Scientist: The target is a TetR/AcrR family transcriptional regulator C-terminal ligand-binding domain-containing protein.

Target sequence: MQAPELTFAVPDTGSLRGDLVELAKQIHRLLSDPANRRVITTVVSALPDRPATAEAAGRFFADRLGREQVVFDRAHARGELADAADSEMILDLLGGNLWFRTLVRAKSADDTYLERLVDTVLTGVAR

Starting minibinder: MSEKEKVFEWLKEIFNQLKRIGFSQENVAIILVDFGADEGIDAEDVLKEIKEFEKEFEEEERRRRRRR

In silico complex, binder last:
């Protein structure tokens, strides 16, 4: 059984910042579709009470992190990121912010906002 | 539309969106069985319907690609 065709490409823009802006745009596009928001909200709200669903969601996120790890490994090799293991925290900061902004605050995230989000995150992990 | 039919329409929507998001068939099946049980639907019935959801999803995705 094969996964359907997906639009989530792992970016390779030549810089960590560029790659994270592209990832943020992908997350924003996902959350901009009302049908996606409804289903994501339904699944996320069920996680505390549904261990089987939580495990399935956890496997999805682990797969996504694994596929996107190359972004952080390349950034580390280029000297842009001190610890490639920060990948999970960085992705959670991007996803969590965009989730809260779009689903809780009901605000759009234009390209300027996405760039400011990424820059804020990178300031926090720059060492 | 009956209550059971409404539940299956809701499960079908969840199936389609999770698949587009990139969830594996196995993970989607686990989630749908879990949600179906909360609505009083046997796992066997949910799994049976998932096969039809998959056929319909693949046909719809083929139509989308052709329109591009």
């Amino acid at each position: 059984m094969q996964a359907p065709e997906l639009t989530f490409a792992v970016p390779d823009t030549g810089s960590l910042r560029g790659d994270l802006v592209e990832l943020a745009k992908q997350i924003h596009r996902l959350l901009s579709d009302p049908a996606n928001r409804r289903v994501i909200t339904t699944v996320v709200s069920a996680l505390p009470d549904r261990p089987a669903t939580a495990e399935a969601a956890g496997r999805f996120f682990a797969d996504r992190l694994g596929r996107e790890q190359v972004v952080f490994d390349r950034a580390h090799a280029r000297g842009e990121l001190a610890d490639a293991a920060d990948s999970e925290m960085i992705l959670d900061l991007l996803g969590g912010n965009l989730w809260f902004r779009t689903l809780v605050r009901a605000k759009s995230a234009d390209d300027t906002y996405l760039e400011r989000l990424v820059d804020t995150v990178l300031t926090g992990v720059a060492r | 539309m009956s209550e059971k039919e409404k539940v299956f329409e809701w499960l079908k929507e969840i199936f389609n969106q999770l698949k587009r998001i990139g969830f594996s068939q196995e993970n989607v099946a686990i989630i749908l069985v879990d949600f179906g049980a909360d609505e009083g639907i046997d796992a066997e019935d949910v799994l049976k319907e998932i096969k039809e959801f998959e056929k319909e999803f693949e046909e719809e995705e083929r139509r989308r690609r052709r329109r591009r």

All structures and binding effects discussed here are computed predictions rather than measurements.

What happens with G22A+Q25A+D34P?

Colleague: That variant is predicted to be very harmful, and it cannot be placed reliably on the target. In the starting binder, Gly22 only grazes target Phe60 and Gln25 has no stable partner, but Asp34 in helix 2 forms a salt bridge with target Arg50 and hydrogen bonds with target Thr53. Proline removes that carboxylate and tends to break helices, so it is the likeliest culprit.

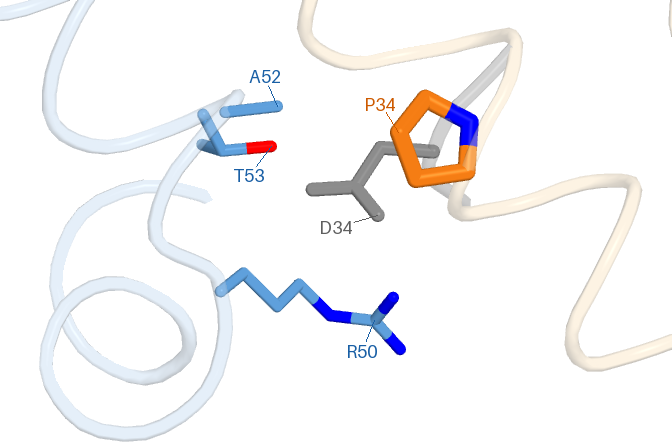
D34P overlaid on the earlier pose, with the old side chain gray, the new one orange, and target Arg50, Ala52 and Thr53 blue. Throughout, dashed lines are the polar contacts of just the one model drawn; a bond that most other predictions lack is treated as absent in the text.

Scientist: What about N27D?

Colleague: It is predicted to be beneficial, and becomes the working design. In helix 2, the binder's Asn27 hydrogen-bonds to target Arg59. Aspartate makes this a salt bridge while still touching target Ala56. Adding a complementary charge with little change in shape probably explains the gain, despite some lost packing elsewhere.

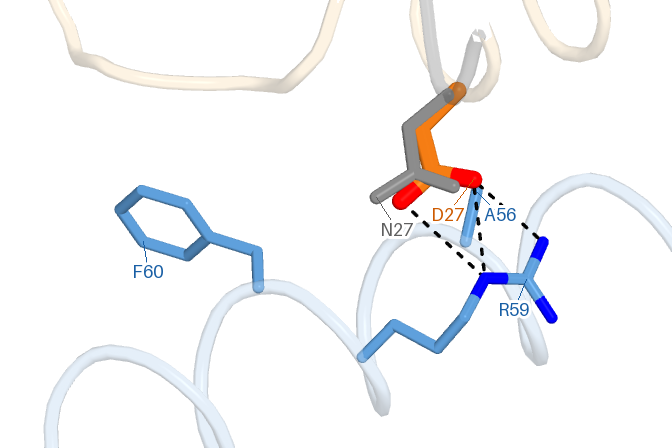
N27D beside target Ala56, Arg59 and Phe60.

Scientist: And E3R+E9L+E54Q?

Colleague: This is expected to be a stronger binder, so all three edits join the working design. Binder positions 3 and 9 in helix 1 and 54 in helix 3 have no consistent target partners before or after, so contacts don't explain the improvement.

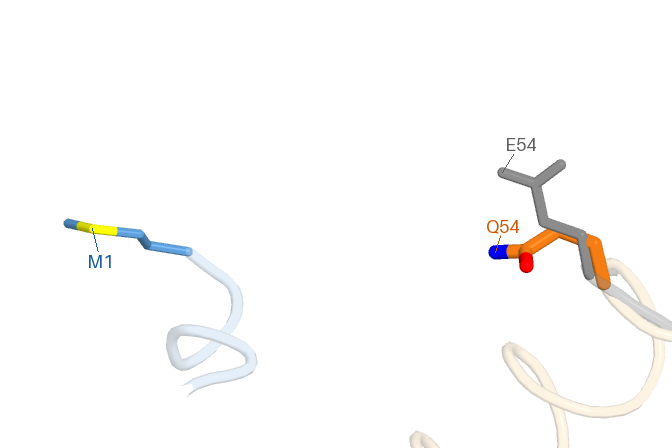
E54Q shown with target Met1.

Scientist: How does E13W+D27F+R65T fare?

Colleague: It is predicted to be strongly deleterious. The binder's Trp13 lies against target Arg38 and Val39, where glutamate only brushed Val39, and position 65 stays out of contact. Binder Phe27 touches target Arg59 and Phe60 but cannot form the salt bridge. That loss may matter, though the binder also repositions and no edit is isolated.

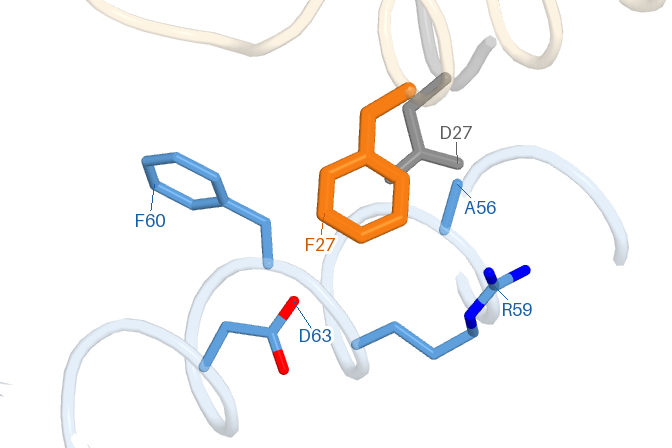
D27F with target Ala56, Arg59, Phe60 and Asp63.

Scientist: What does D27Q+I30S+D34Y do?

Colleague: A much weaker binder is expected, with no dependable bound arrangement. Helix 2 gives up the acids facing target Arg59 and Thr53, along with the isoleucine resting on target Ala52. Any of these losses could contribute.

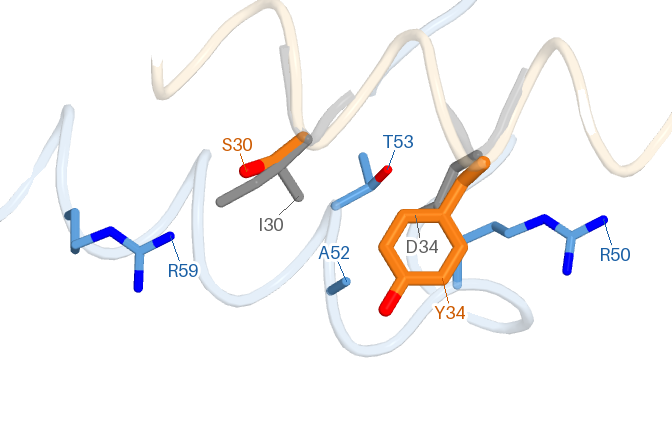
D34Y and I30S overlaid on the earlier pose, with target Arg50, Ala52, Thr53 and Arg59.

Scientist: And I21M?

Colleague: That edit is predicted to be harmful. Ile21, in the binder's first helix, nestles among target Leu30, Asn36 and Phe60. Methionine keeps Leu30 and Phe60 and trades Asn36 for Ile40. Both side chains are hydrophobic, so the site may prefer isoleucine's less flexible, branched shape.

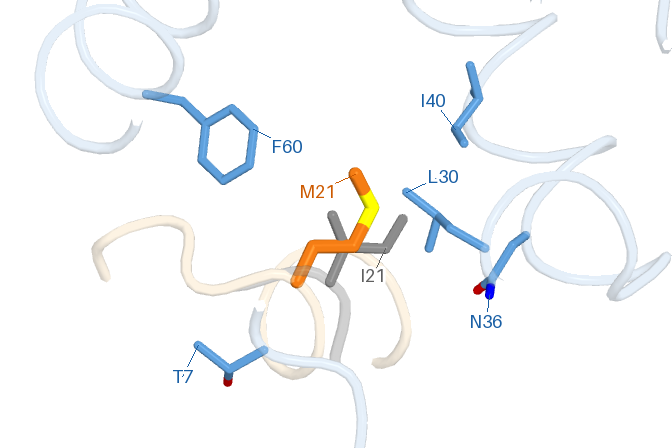
I21M among target Leu30, Asn36, Ile40 and Phe60.

Scientist: What comes of D34N?

Colleague: It is predicted to be very harmful. The binder's Asn34 still touches target Arg50, but the hydrogen bonds to the side chain and backbone of target Thr53 disappear. Since size hardly changes, the carboxylate itself seems important, probably as a strong hydrogen-bond acceptor beside a positive arginine.

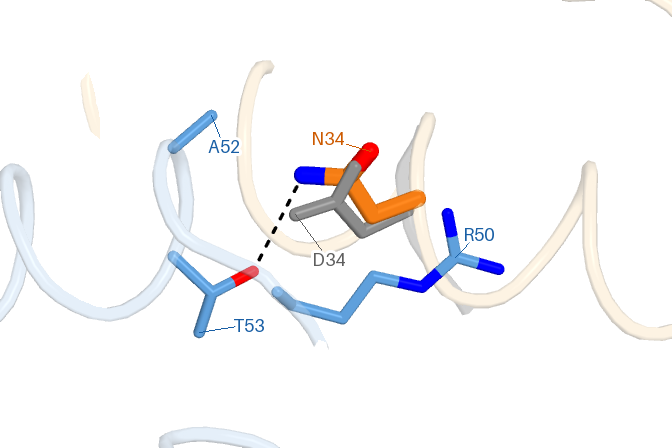
D34N with target Arg50, Ala52 and Thr53.

Scientist: How about G22W+F23V, in the loop after helix 1?

Colleague: The pair is expected to give a far weaker binder. Its Trp22 reaches target Gln2, Ala3 and Pro4, while its Val23 keeps target Phe60 but loses phenylalanine's contact with target Ala57. The binder also sits differently. Losing glycine's flexibility or the aromatic ring may outweigh the added contacts.

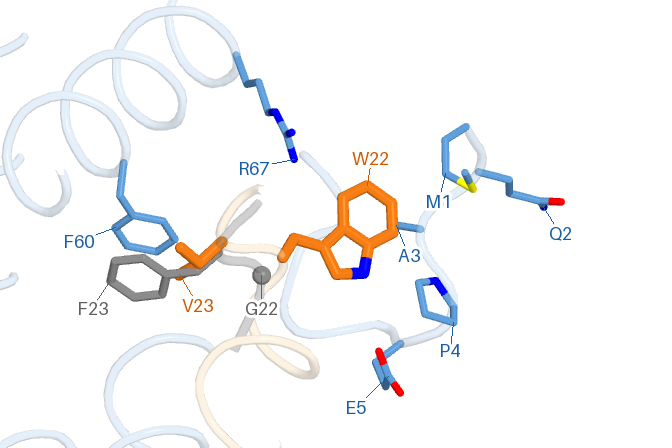
G22W and F23V with target Gln2, Ala3, Pro4 and Phe60.

Scientist: What about L9A+I21F+D38G?

Colleague: This variant is predicted to be highly deleterious. Binder Phe21 touches a broader patch, including target Leu6, Val39, Ile40 and Phe61, but the binder moves, perhaps to accommodate the ring. Meanwhile, glycine removes the salt bridge from binder Asp38 to target Arg50. Position 9 stays off the interface, leaving the other two edits as the main suspects.

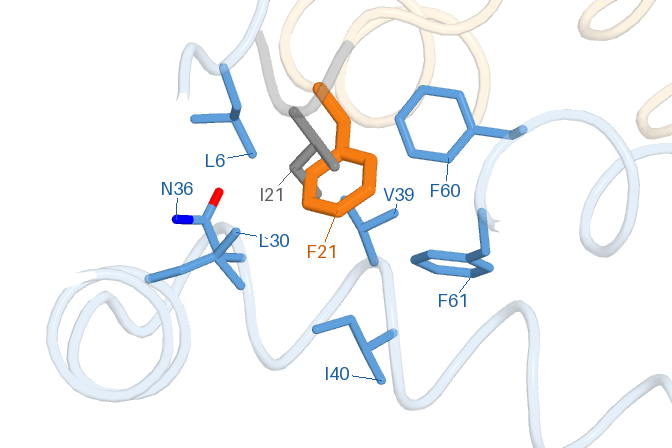
I21F among target Leu6, Leu30, Asn36, Val39, Ile40, Phe60 and Phe61.

Scientist: And F57E?

Colleague: It is predicted to be neutral, and is not carried forward. Although the binder's placement changes, neither side chain at this helix 3 position holds a contact with the target, which fits the lack of effect.

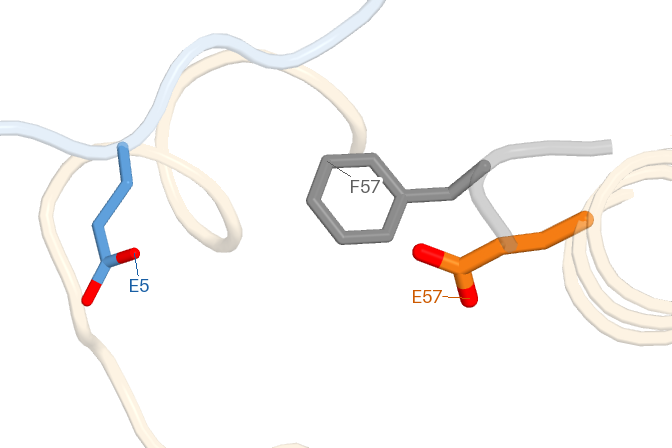
F57E shown with target Glu5.

Scientist: What is the outcome for D27N+D38K?

Colleague: Together they are predicted to be very harmful. The binder's Asn27 and Lys38 still touch target Arg59 and Arg50, respectively, but both salt bridges are gone. Lysine also puts a positive charge beside an arginine, which probably adds repulsion.

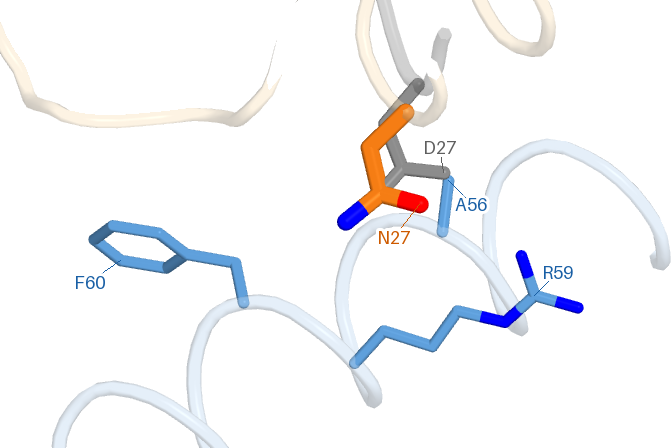
D27N beside target Ala56, Arg59 and Phe60.

Scientist: How does F35L+F53I compare?

Colleague: It is predicted to be helpful, and both edits enter the working design. In helix 2, binder Phe35 touches target Thr42, Val43 and Ala46, whereas leucine keeps only Thr42. Elsewhere, binder Trp10 now meets Thr42, and binder Gln17 gains a hydrogen bond to target Asn36. Position 53 in helix 3 is off the interface either way. The smaller side chains may let helix 1 settle better, but neither edit can take the credit alone.

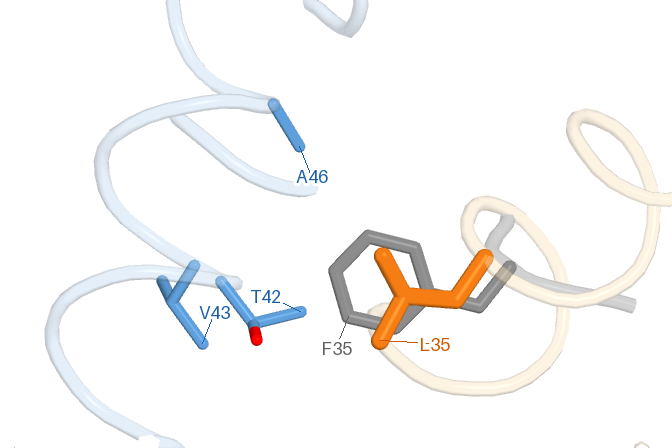
F35L with target Thr42, Val43 and Ala46.

Scientist: What does Q17R do?

Colleague: It is predicted to be harmless but no improvement, so Gln17 stays. The binder's arginine retains contact with target Ala35 and Val39, and exchanges the hydrogen bond to target Asn36 for a salt bridge to target Asp33. Binder Ile21 also loses touch with Asn36. The gain and losses plausibly cancel.

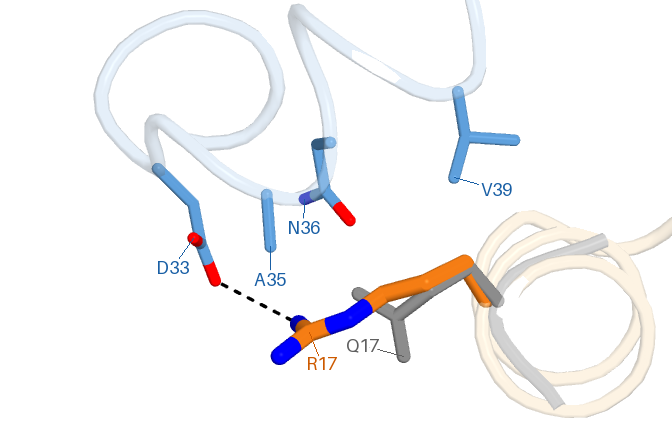
Q17R with target Asp33, Ala35, Asn36 and Val39.

Scientist: And I21V+F23Y?

Colleague: This is expected to be a weaker binder. Its shorter Val21 keeps target Phe60 but no longer reaches target Leu30 or Asn36. Its Tyr23 retains Phe60 and adds target Ala57. Underfilling around position 21 is a reasonable explanation, though the tyrosine could contribute.

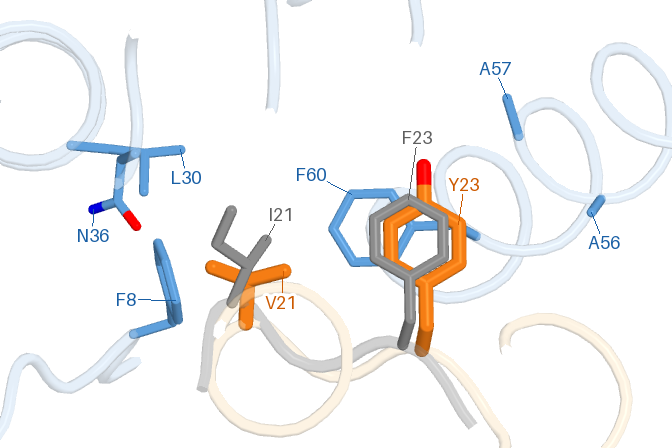
I21V and F23Y with target Leu30, Asn36, Ala57 and Phe60.

Scientist: What happens with D27N+D38M?

Colleague: The combination is predicted to be strongly deleterious. Binder Met38 rests against target Ala46 and Arg50, but the salt bridges to target Arg50 and Arg59 are again lost. Methionine is uncharged, which suggests that losing the two acids is costly even without lysine's repulsion.

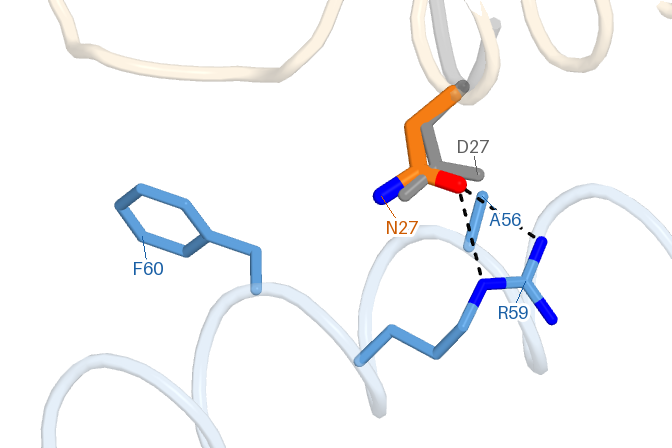
D27N shown with target Ala56, Arg59 and Phe60.

Scientist: How about D34N+D38S?

Colleague: A far weaker binder is expected. Its Ser38 offers target Arg50 a hydrogen bond in place of a salt bridge, and its Asn34 loses the bonds to target Thr53. D34N alone already carried a large penalty, so serine's share is unclear.

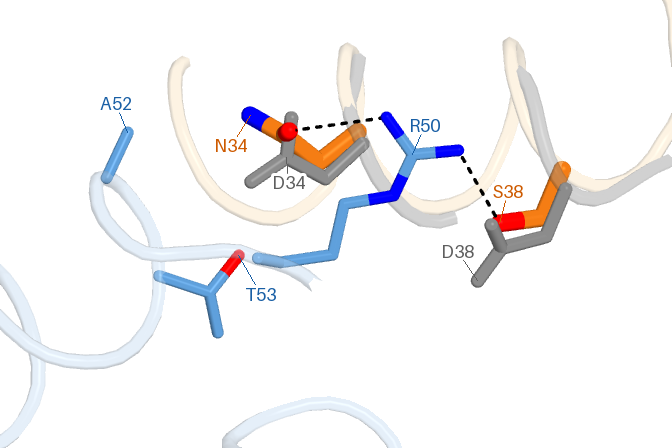
D34N and D38S with target Arg50, Ala52 and Thr53.

Scientist: What about L35I+A37I?

Colleague: That pair is predicted to be harmful. Binder position 35 still meets target Thr42, and position 37 still only skims target Arg50. Binder Arg20 picks up target Leu6, while binder Gln17 loses its hydrogen bond to target Asn36. Two beta-branched residues may suit helix 2 less well, but the local contacts reveal little.

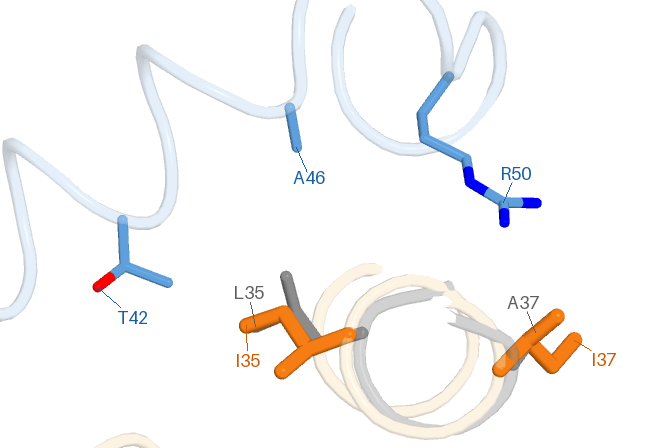
L35I and A37I with target Thr42, Ala46 and Arg50.

Scientist: And D34Y?

Colleague: It is predicted to be highly deleterious. The tyrosine lies against target Arg50 and Ala52 but makes none of aspartate's hydrogen bonds to target Thr53. Binder Ile31 also loses Thr53, and binder Gln17 loses its bond to target Asn36. As with asparagine, touching Arg50 seems no substitute for the carboxylate.

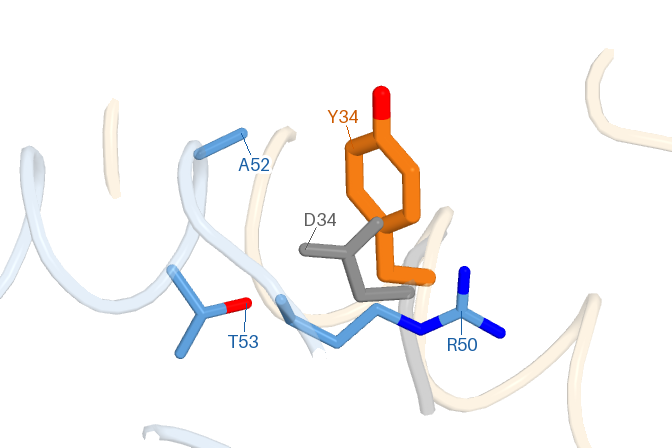
D34Y beside target Arg50, Ala52 and Thr53.

Scientist: Which design comes out best overall?

Colleague: The working design carrying E3R+E9L+N27D+F35L+F53I+E54Q. It is expected to be a much stronger binder than the start, and its interface is modelled with confidence.

Final sequence: MSRKEKVFLWLKEIFNQLKRIGFSQEDVAIILVDLGADEGIDAEDVLKEIKEIQKEFEEEERRRRRRR

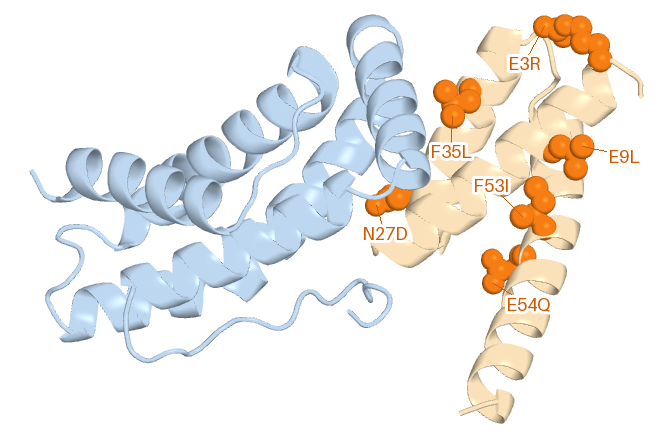
The final complex, with the target pale blue, the binder pale orange and side chains that differ from the start as orange spheres.

Scientist: So what does this target want from a binder?

Colleague: The predictions favor acids along binder helix 2: Asp27 pairing with target Arg59, Asp34 hydrogen-bonding to target Thr53, and Asp38 pairing with target Arg50. Single edits support the first two, while the case for Asp38 rests on combined edits.

They also favor well-fitted hydrophobic side chains. Binder Ile21 suits the patch around target Leu30 and Phe60, with binder Phe23 alongside. The binder's Ile14 and Leu18 cover target Val39, its Ile30 and Ile31 meet target Ala52, Thr53 and Ala56, and its Trp10 and Leu35 meet target Thr42. Binder position 17 accepts glutamine or arginine, each finding a polar partner.

The predictions argue against removing the acids, putting proline in helix 2, or adding bulk just to touch more of the target. Variants with larger aromatic residues repeatedly gain contacts and are still predicted to bind much more weakly.